Tuning a minibinder against a P/Homo B domain

The target was a P/Homo B domain-containing protein from Oscillatoriales.

Target sequence: MTEIYTSSDTNLAIPDENTLLSTVSIADSGTILDLNVQLGISHDRSNDLDVFLKAPDGTSVKLFASVGGNGNNLQDLTLDDDASHPISAASNPNITTFRPEENLALFNGLSLSGVWTLEVRDTRKQKIGTLDRWSLEVKYLT

Starting binder, 66 residues: GLPPLSGYQVLGPDGKPLPPEEAYRAVMLAFLRKYLSPEEYERLKRLAKEDPEAFEARFREVRRAQ

Folding the sequences together gives this model.
């Protein structure tokens, strides 16, 4: 099975000096074979953000920290372990698919069901950013 | 309007979850950053803690002006 699970919030402003947790609840049952992440973040300085994806069992993968440039060009990002470019190359607006800082394969073999959390931490005061919808594209065994 | 957007939480600087209404106001405050000077932003940040109703009224005023 391959399914896409998408968050409900759009244009969710990222509080400074706080951590924003956005969740997707997955009711489907299955064992994960492969997981990719789609996300969009607009902000003044992308290099001030730390972003993690957390599975229902607490397993955490760092998607990126302190990457990109001064700008808001992290929209339409795909994170895929098999991508040709590392996320550290995210400053190029013509490339939208990157390998995350840590491998998403850490989720392989886990149960799909439950609450998945995208953790967005803004490490600078008074920076402007928003989290758009994010999605998990998951291949899994039933 | 007022969201209660059930799809998110906010952790404070100490790593503890904020109560839902405080989490909502933190997100509202972050939204205001692009419309306010740094001084006005810091003033409203304090207002969100000290007088939440006044903060929410100010948020609506700023949003309407956009």
């Amino acid at each position: 099975m391959t399914e896409i699970y998408t968050s409900s919030d759009t244009n969710l402003a990222i509080p400074d000096e706080n951590t924003l947790l956005s969740t997707v609840s997955i009711a489907d049952s299955g064992t994960i074979l492969d997981l990719n992440v789609q996300l969009g973040i607009s902000h003044d300085r992308s290099n001030d953000l730390d972003v993690f994806l957390k599975a229902p069992d607490g397993t955490s993968v760092k998607l990126f920290a302190s990457v990109g440039g001064n700008g808001n060009n992290l929209q339409d990002l795909t994170l895929d372990d098999d991508a040709s470019h590392p996320i550290s190359a995210a400053s190029n607006p013509n490339i939208t698919t990157f390998r995350p800082e840590e491998n998403l394969a850490l989720f392989n073999g886990l149960s799909l069901s439950g609450v998945w959390t995208l953790e967005v931490r803004d490490t600078r005061k008074q920076k402007i950013g928003t989290l758009d919808r994010w999605s998990l594209e998951v291949k899994y065994l039933t | 309007g007022l969201p209660p957007l059930s799809g998110y939480q906010v952790l404070g600087p100490d790593g503890k979850p904020l109560p839902p209404e405080e989490a909502y106001r933190a997100v509202m405050l972050a939204f205001l950053r692009k419309y306010l000077s740094p001084e006005e932003y810091e003033r409203l940040k304090r207002l969100a803690k000290e007088d939440p109703e006044a903060f929410e009224a100010r948020f609506r005023e700023v949003r309407r002006a956009q």

Every structure and binding outcome here is a prediction, with no affinity measurement behind it.

The first trial made Y8K+Q9E in the starting binder, our initial reference, and the prediction was weaker binding. The binder's loop residue Y8 had rested against target L12 and L20, while its strand residue Q9 paired backbones with target L21 and leaned on that leucine. The variant could not be placed reliably. Two new charges may have suited this greasy patch poorly, though either swap could have been responsible.

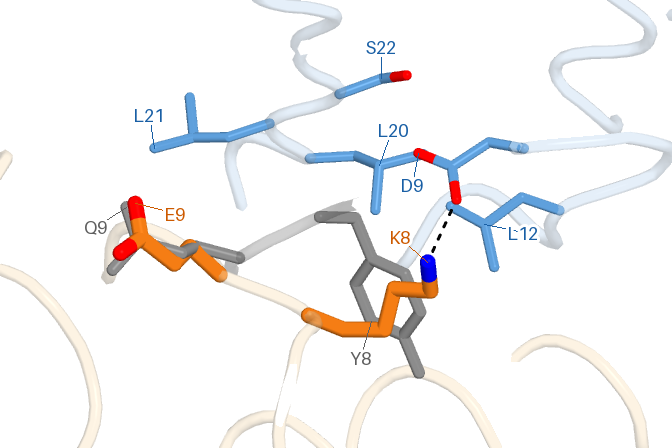
Y8K+Q9E near target D9, L12, L20 and L21, with old side chains in gray, new ones in orange and target residues in blue. Dashes in these pictures mark polar contacts in a single prediction; only those that persist from model to model count as bonds in the text.

L5M+E42P was expected to leave the complex about as strong as the reference. Binder position 5, in a loop, made no lasting contact as either residue. Proline in the second helix gave up E42's hydrogen bond to target Q126, which suggests that bond was dispensable.

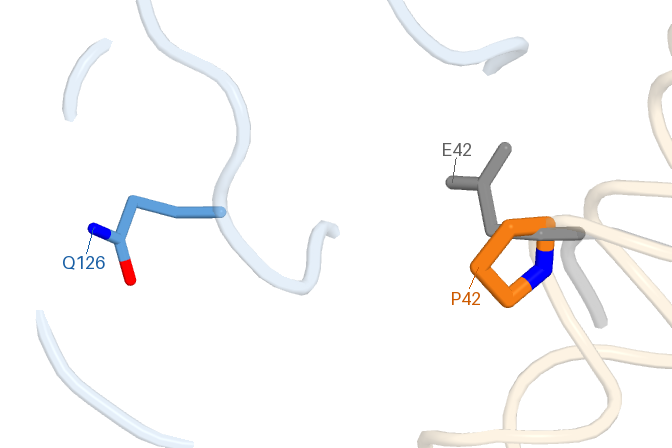
E42P beside target Q126.

Once Y8R+Q9D+A30F was made, the predicted interaction was badly undermined, and no dependable pose emerged. Positions 8 and 9 were charged again, and a large ring replaced the first-helix alanine that had sat against target A13. Crowding there may have compounded the loss of Y8's packing.

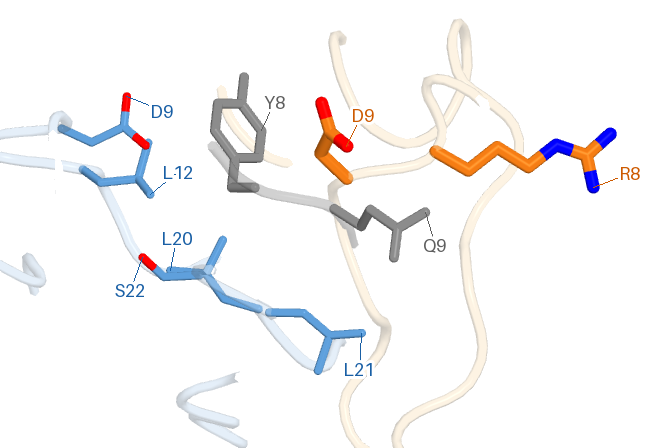
Y8R+Q9D laid onto the earlier design's pose, near target D9, L12, L20 and L21.

With L11V+A26D+K45L, the modelled complex weakened and its arrangement became uncertain. Binder L11 had paired backbones with target T19 and covered T19 and L21, A26 had touched target P15, and K45 had grazed target D16 and E17. Plausible costs included valine's shorter reach, a charge against a proline ring, and a lost positive charge near the acids.

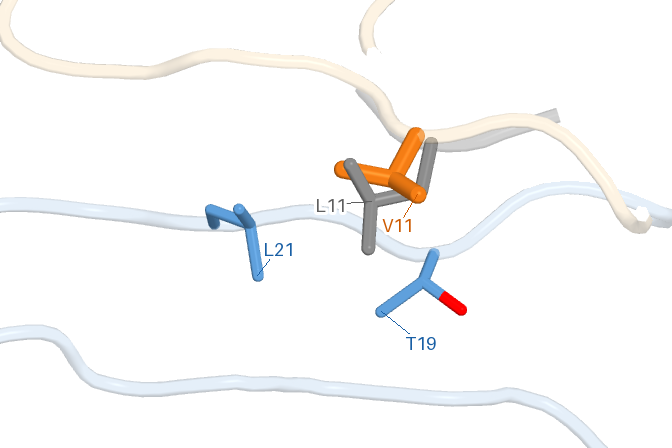
L11V beside target T19 and L21.

For L11G+R33V, the prediction was much weaker binding, with no trustworthy pose. The binder's R33, on the first helix, had lain along target Q126, K127 and I128 and hydrogen-bonded to the K127 backbone. Valine lacks that reach, while glycine removes the side chain at 11 and tends to loosen strands, so two separate footholds may have suffered.

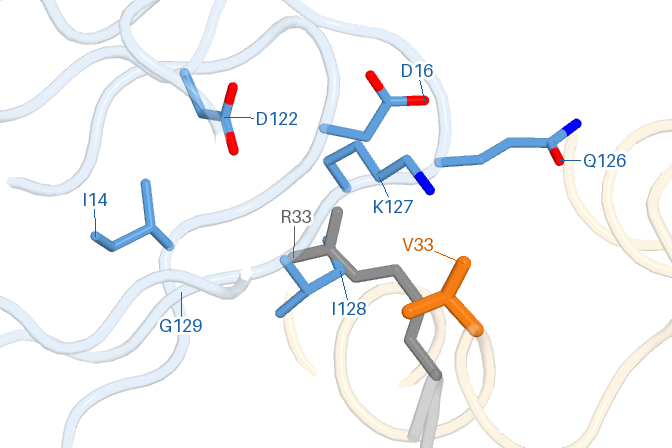
R33V near target Q126, K127 and I128.

Q9F+V10Y+L18P was expected to weaken the complex, and the binder found no clear seat. Its V10 had fitted against target P15 and N18, while its loop residue L18 only brushed N18. Adjacent aromatic rings may have been too bulky for the paired strand.

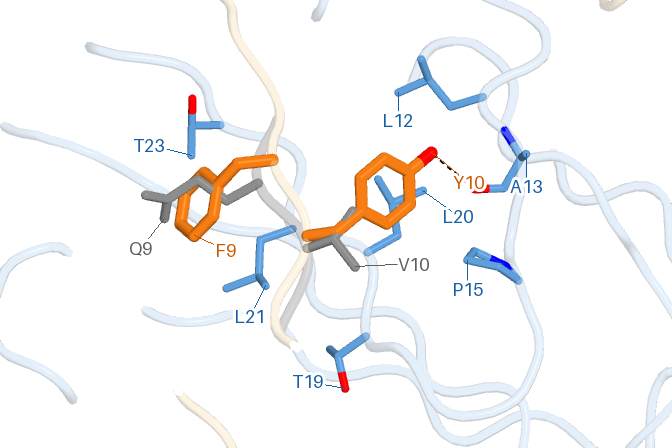
Q9F+V10Y near target P15, T19, L20 and L21.

After L11Y+R33P+E42W, the computed interaction was far poorer and the pose unresolved. Proline was a natural suspect, since it strains a helix and cannot copy R33's hydrogen bond to the target loop. The large rings at binder positions 11 and 42 could also have contributed.

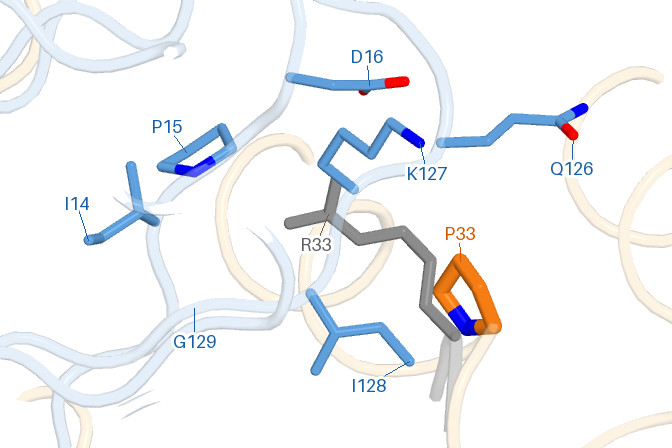
R33P laid onto the earlier design's pose, near target Q126, K127 and I128.

Owing to L5Y+A30S, the predicted complex weakened. Binder Y5 stayed clear of the target, S30 traded alanine's packing on target A13 for a hydrogen bond to the backbone of target I14, and binder P4 gained a contact with target L12. The contacts did not clearly explain the drop, although burying a hydroxyl can cost more than its hydrogen bond repays.

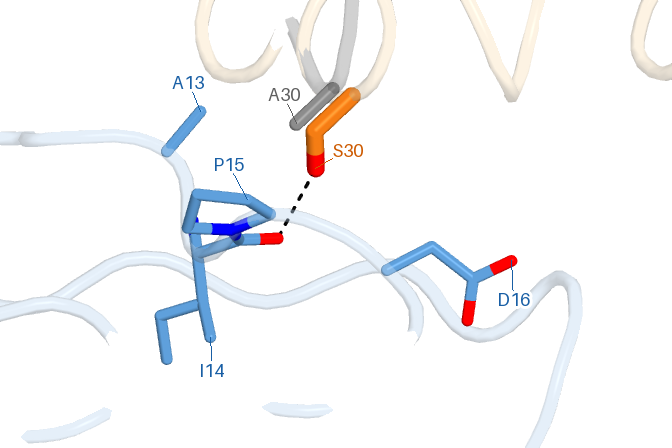
A30S near target A13, I14 and P15.

P13Y+E42S gave weaker predicted binding. The binder's loop proline had skimmed target E17 and N18, and tyrosine now lay against E17. S42 lost the bond to target Q126, but so had P42 without evident harm. That cast some suspicion on P13Y, perhaps because it made the loop less rigid.

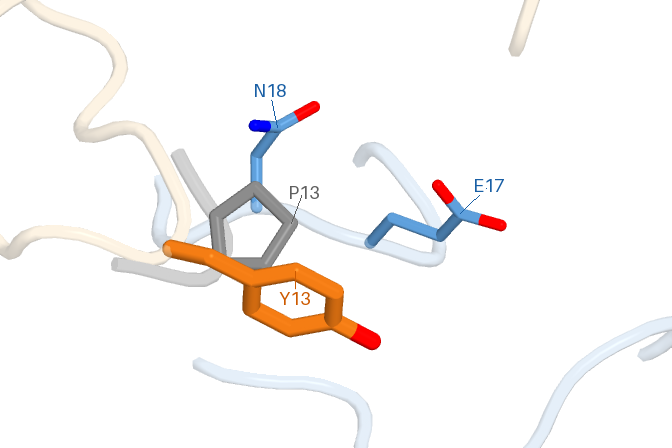
P13Y beside target E17 and N18.

Q9V+V27A was expected to weaken the complex greatly, and its binding geometry was left in doubt. Valine usually suits strands, but it is shorter than the glutamine that had lain on target L21. Alanine likewise trimmed the binder helix where V27 had met target A13. Both swaps may have left gaps.

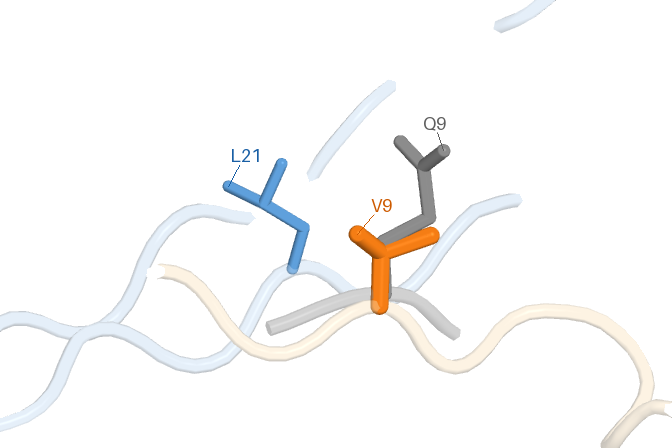
Q9V beside target L21.

Once L11D+A30V was made, the modelled interaction deteriorated, leaving no convincing placement. Aspartate is short and a poor strand former, probably an awkward partner for target T19 and L21. Branched valine may also have crowded the spot where binder A30 met target A13.

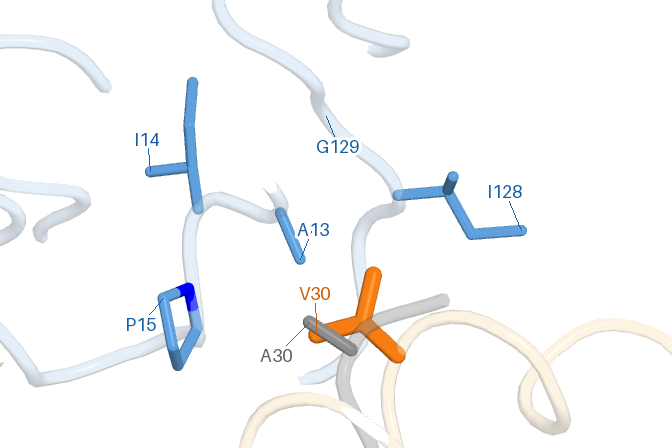
A30V near target A13, I14, P15 and I128.

With A26L+L32F+E40Q, the predicted complex became much stronger, and this variant became the reference. Only position 26 of the three touched the target, with leucine offering target P15 more hydrophobic surface than alanine had. Nearby, binder A30 switched from target A13 to I128, and binder R33 exchanged packing on target Q126 for hydrogen bonding. Binder E42 also came close to the like-charged target D16. The helices seemed to have resettled, and the two swaps away from the interface may have helped, so none could claim sole credit.

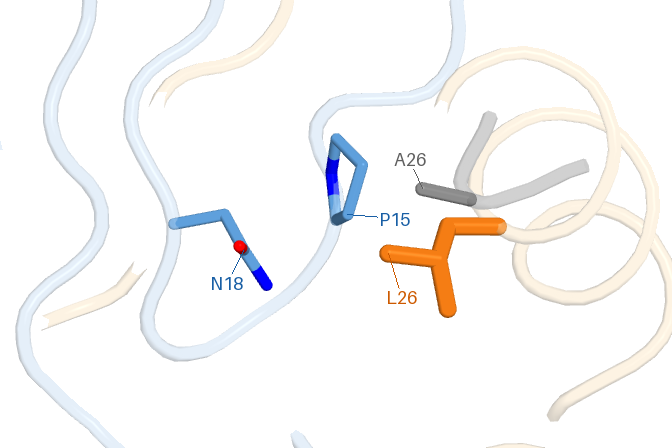
A26L beside target P15 and N18.

For G7Q+A30S+E42Q, the forecast was far weaker binding than the new reference. The binder's loop residue G7 had hydrogen-bonded through its backbone to target T23, but glutamine held no contact, and binder Y8 slipped off target L20. S30 left target I128 and only skimmed A13 through D16. Q42 removed a charge repulsion but kept just a faint touch on target K125 and Q126. Serine at 30 had now appeared in two setbacks, hinting that a nonpolar residue fitted better.

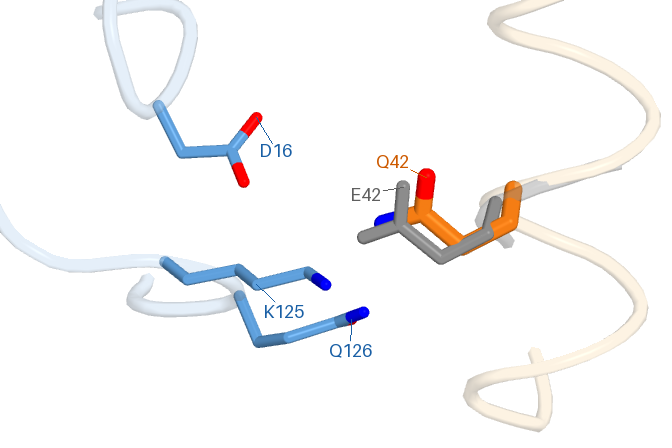
E42Q near target D16, K125 and Q126.

L11E+R33F was expected to leave binding roughly unchanged, so the reference stayed. Binder E11 kept the backbone bond to target T19 and the packing on L21, though not the packing on T19. F33 lost arginine's hydrogen bonds but lay against target Q126 and I128. Apparently neither leucine nor arginine was essential on this reference, perhaps because both replacements were long enough to cover their partners.

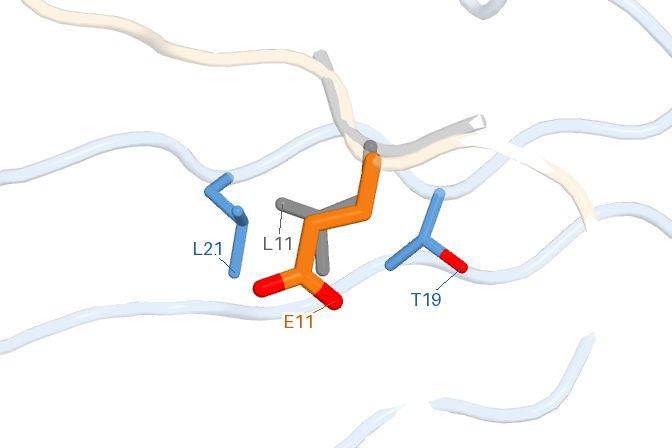
L11E beside target T19 and L21.

After R33G+Y41L, the computed interaction fell away sharply. Binder Y41, on the second helix, had hydrogen-bonded to target D16 and packed against D16 and Q126, whereas leucine scarcely reached D16. G33 only grazed target K127, and binder E42 lost its bond to Q126. Unlike phenylalanine, glycine offered no surface in arginine's place, so both helices probably lost their grip.

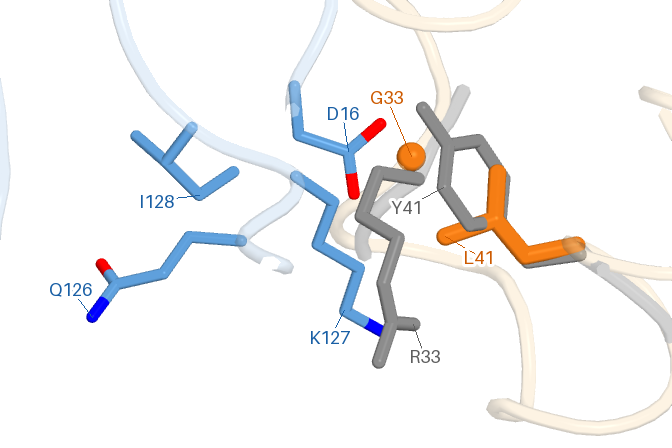
R33G+Y41L near target D16, Q126, K127 and I128.

Owing to Y8K+F31Y, the modelled complex strengthened, and this became the reference. Binder K8 gave up target L20 but kept L12 and formed a salt bridge with target D9. On the first helix, F31 had packed against target N11, L12 and A13. Tyrosine stayed on L12 and A13 and added hydrogen bonds to the backbone of N11 and A13, a sensible use of a hydroxyl beside an exposed strand. Binder E42 gained packing on target Q126, while G7 lost its backbone pairing with target T23 and L26 left target P15. Y8K had also been in the first trial, so that setback may have reflected Q9E or the different background.

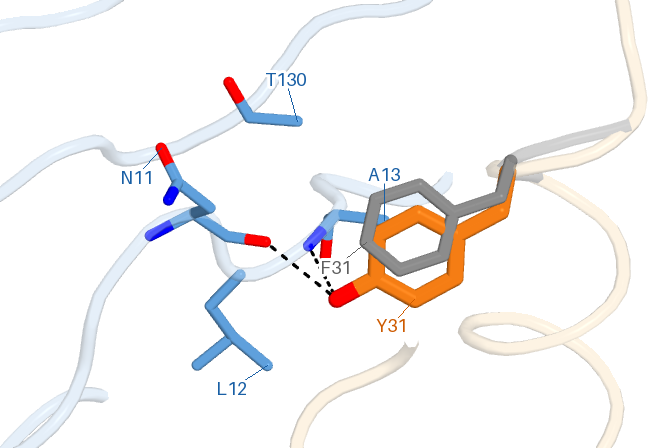
F31Y near target N11, L12, A13 and T130.

K8M+P38N left predicted binding about level with the reference and was not kept. Binder M8 lost the salt bridge to target D9 and hardly met L12. In the second helix, N38 packed on target Q126, which proline had only brushed, while binder Y41 lost that contact. Either the changes offset each other or the salt bridge mattered little, which would point to F31Y as the source of the previous gain.

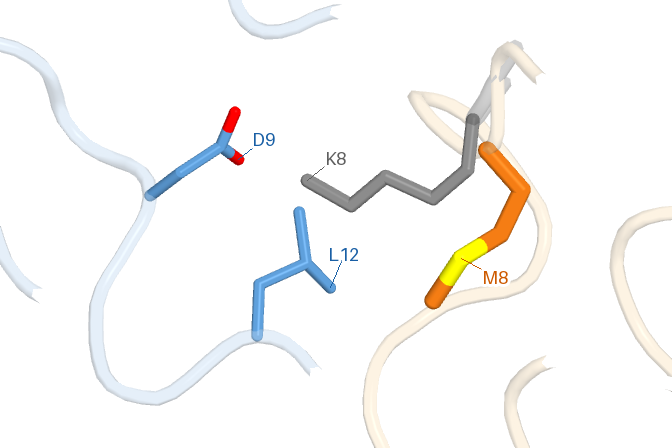
K8M beside target D9 and L12.

The best design overall carried A26L+L32F+E40Q and Y8K+F31Y. It had a confidently modelled interface and was predicted to bind far better than the start.

Final binder: GLPPLSGKQVLGPDGKPLPPEEAYRLVMLAYFRKYLSPEQYERLKRLAKEDPEAFEARFREVRRAQ

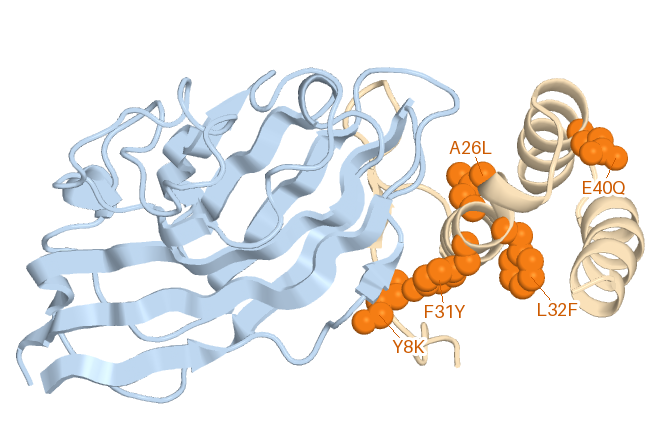
The final complex, with the target in pale blue, the binder in pale orange and side chains that differ from the start as orange spheres.

For this target, the predictions favored a binder strand at positions 9 to 11 that paired backbones with target T19 and L21. Glutamine at 9, valine at 10 against target P15 and N18, and a long side chain at 11, leucine or glutamate, suited it. Beside the strand, lysine at binder position 8 could reach target D9, though that seemed optional.

On the binder's first helix, they favored valine at 27 against target P15, a small nonpolar alanine at 30 against I128, and tyrosine at 31 to bond with the backbone of target N11 and A13. Position 33 suited a large side chain, arginine or phenylalanine, across target Q126 and I128. Leucine at 26 came with the largest gain, although its contact did not persist. On the second helix, Y41 hydrogen-bonded to target D16 and K45 formed salt bridges with target D16 and E17, while position 42 looked more forgiving.

The predictions argued against replacing binder Q9, shortening the side chains at 11, 27, 33 or 41, and putting bulk or a hydroxyl at 30. Because every trial combined swaps, these are patterns across variants rather than verdicts on single residues.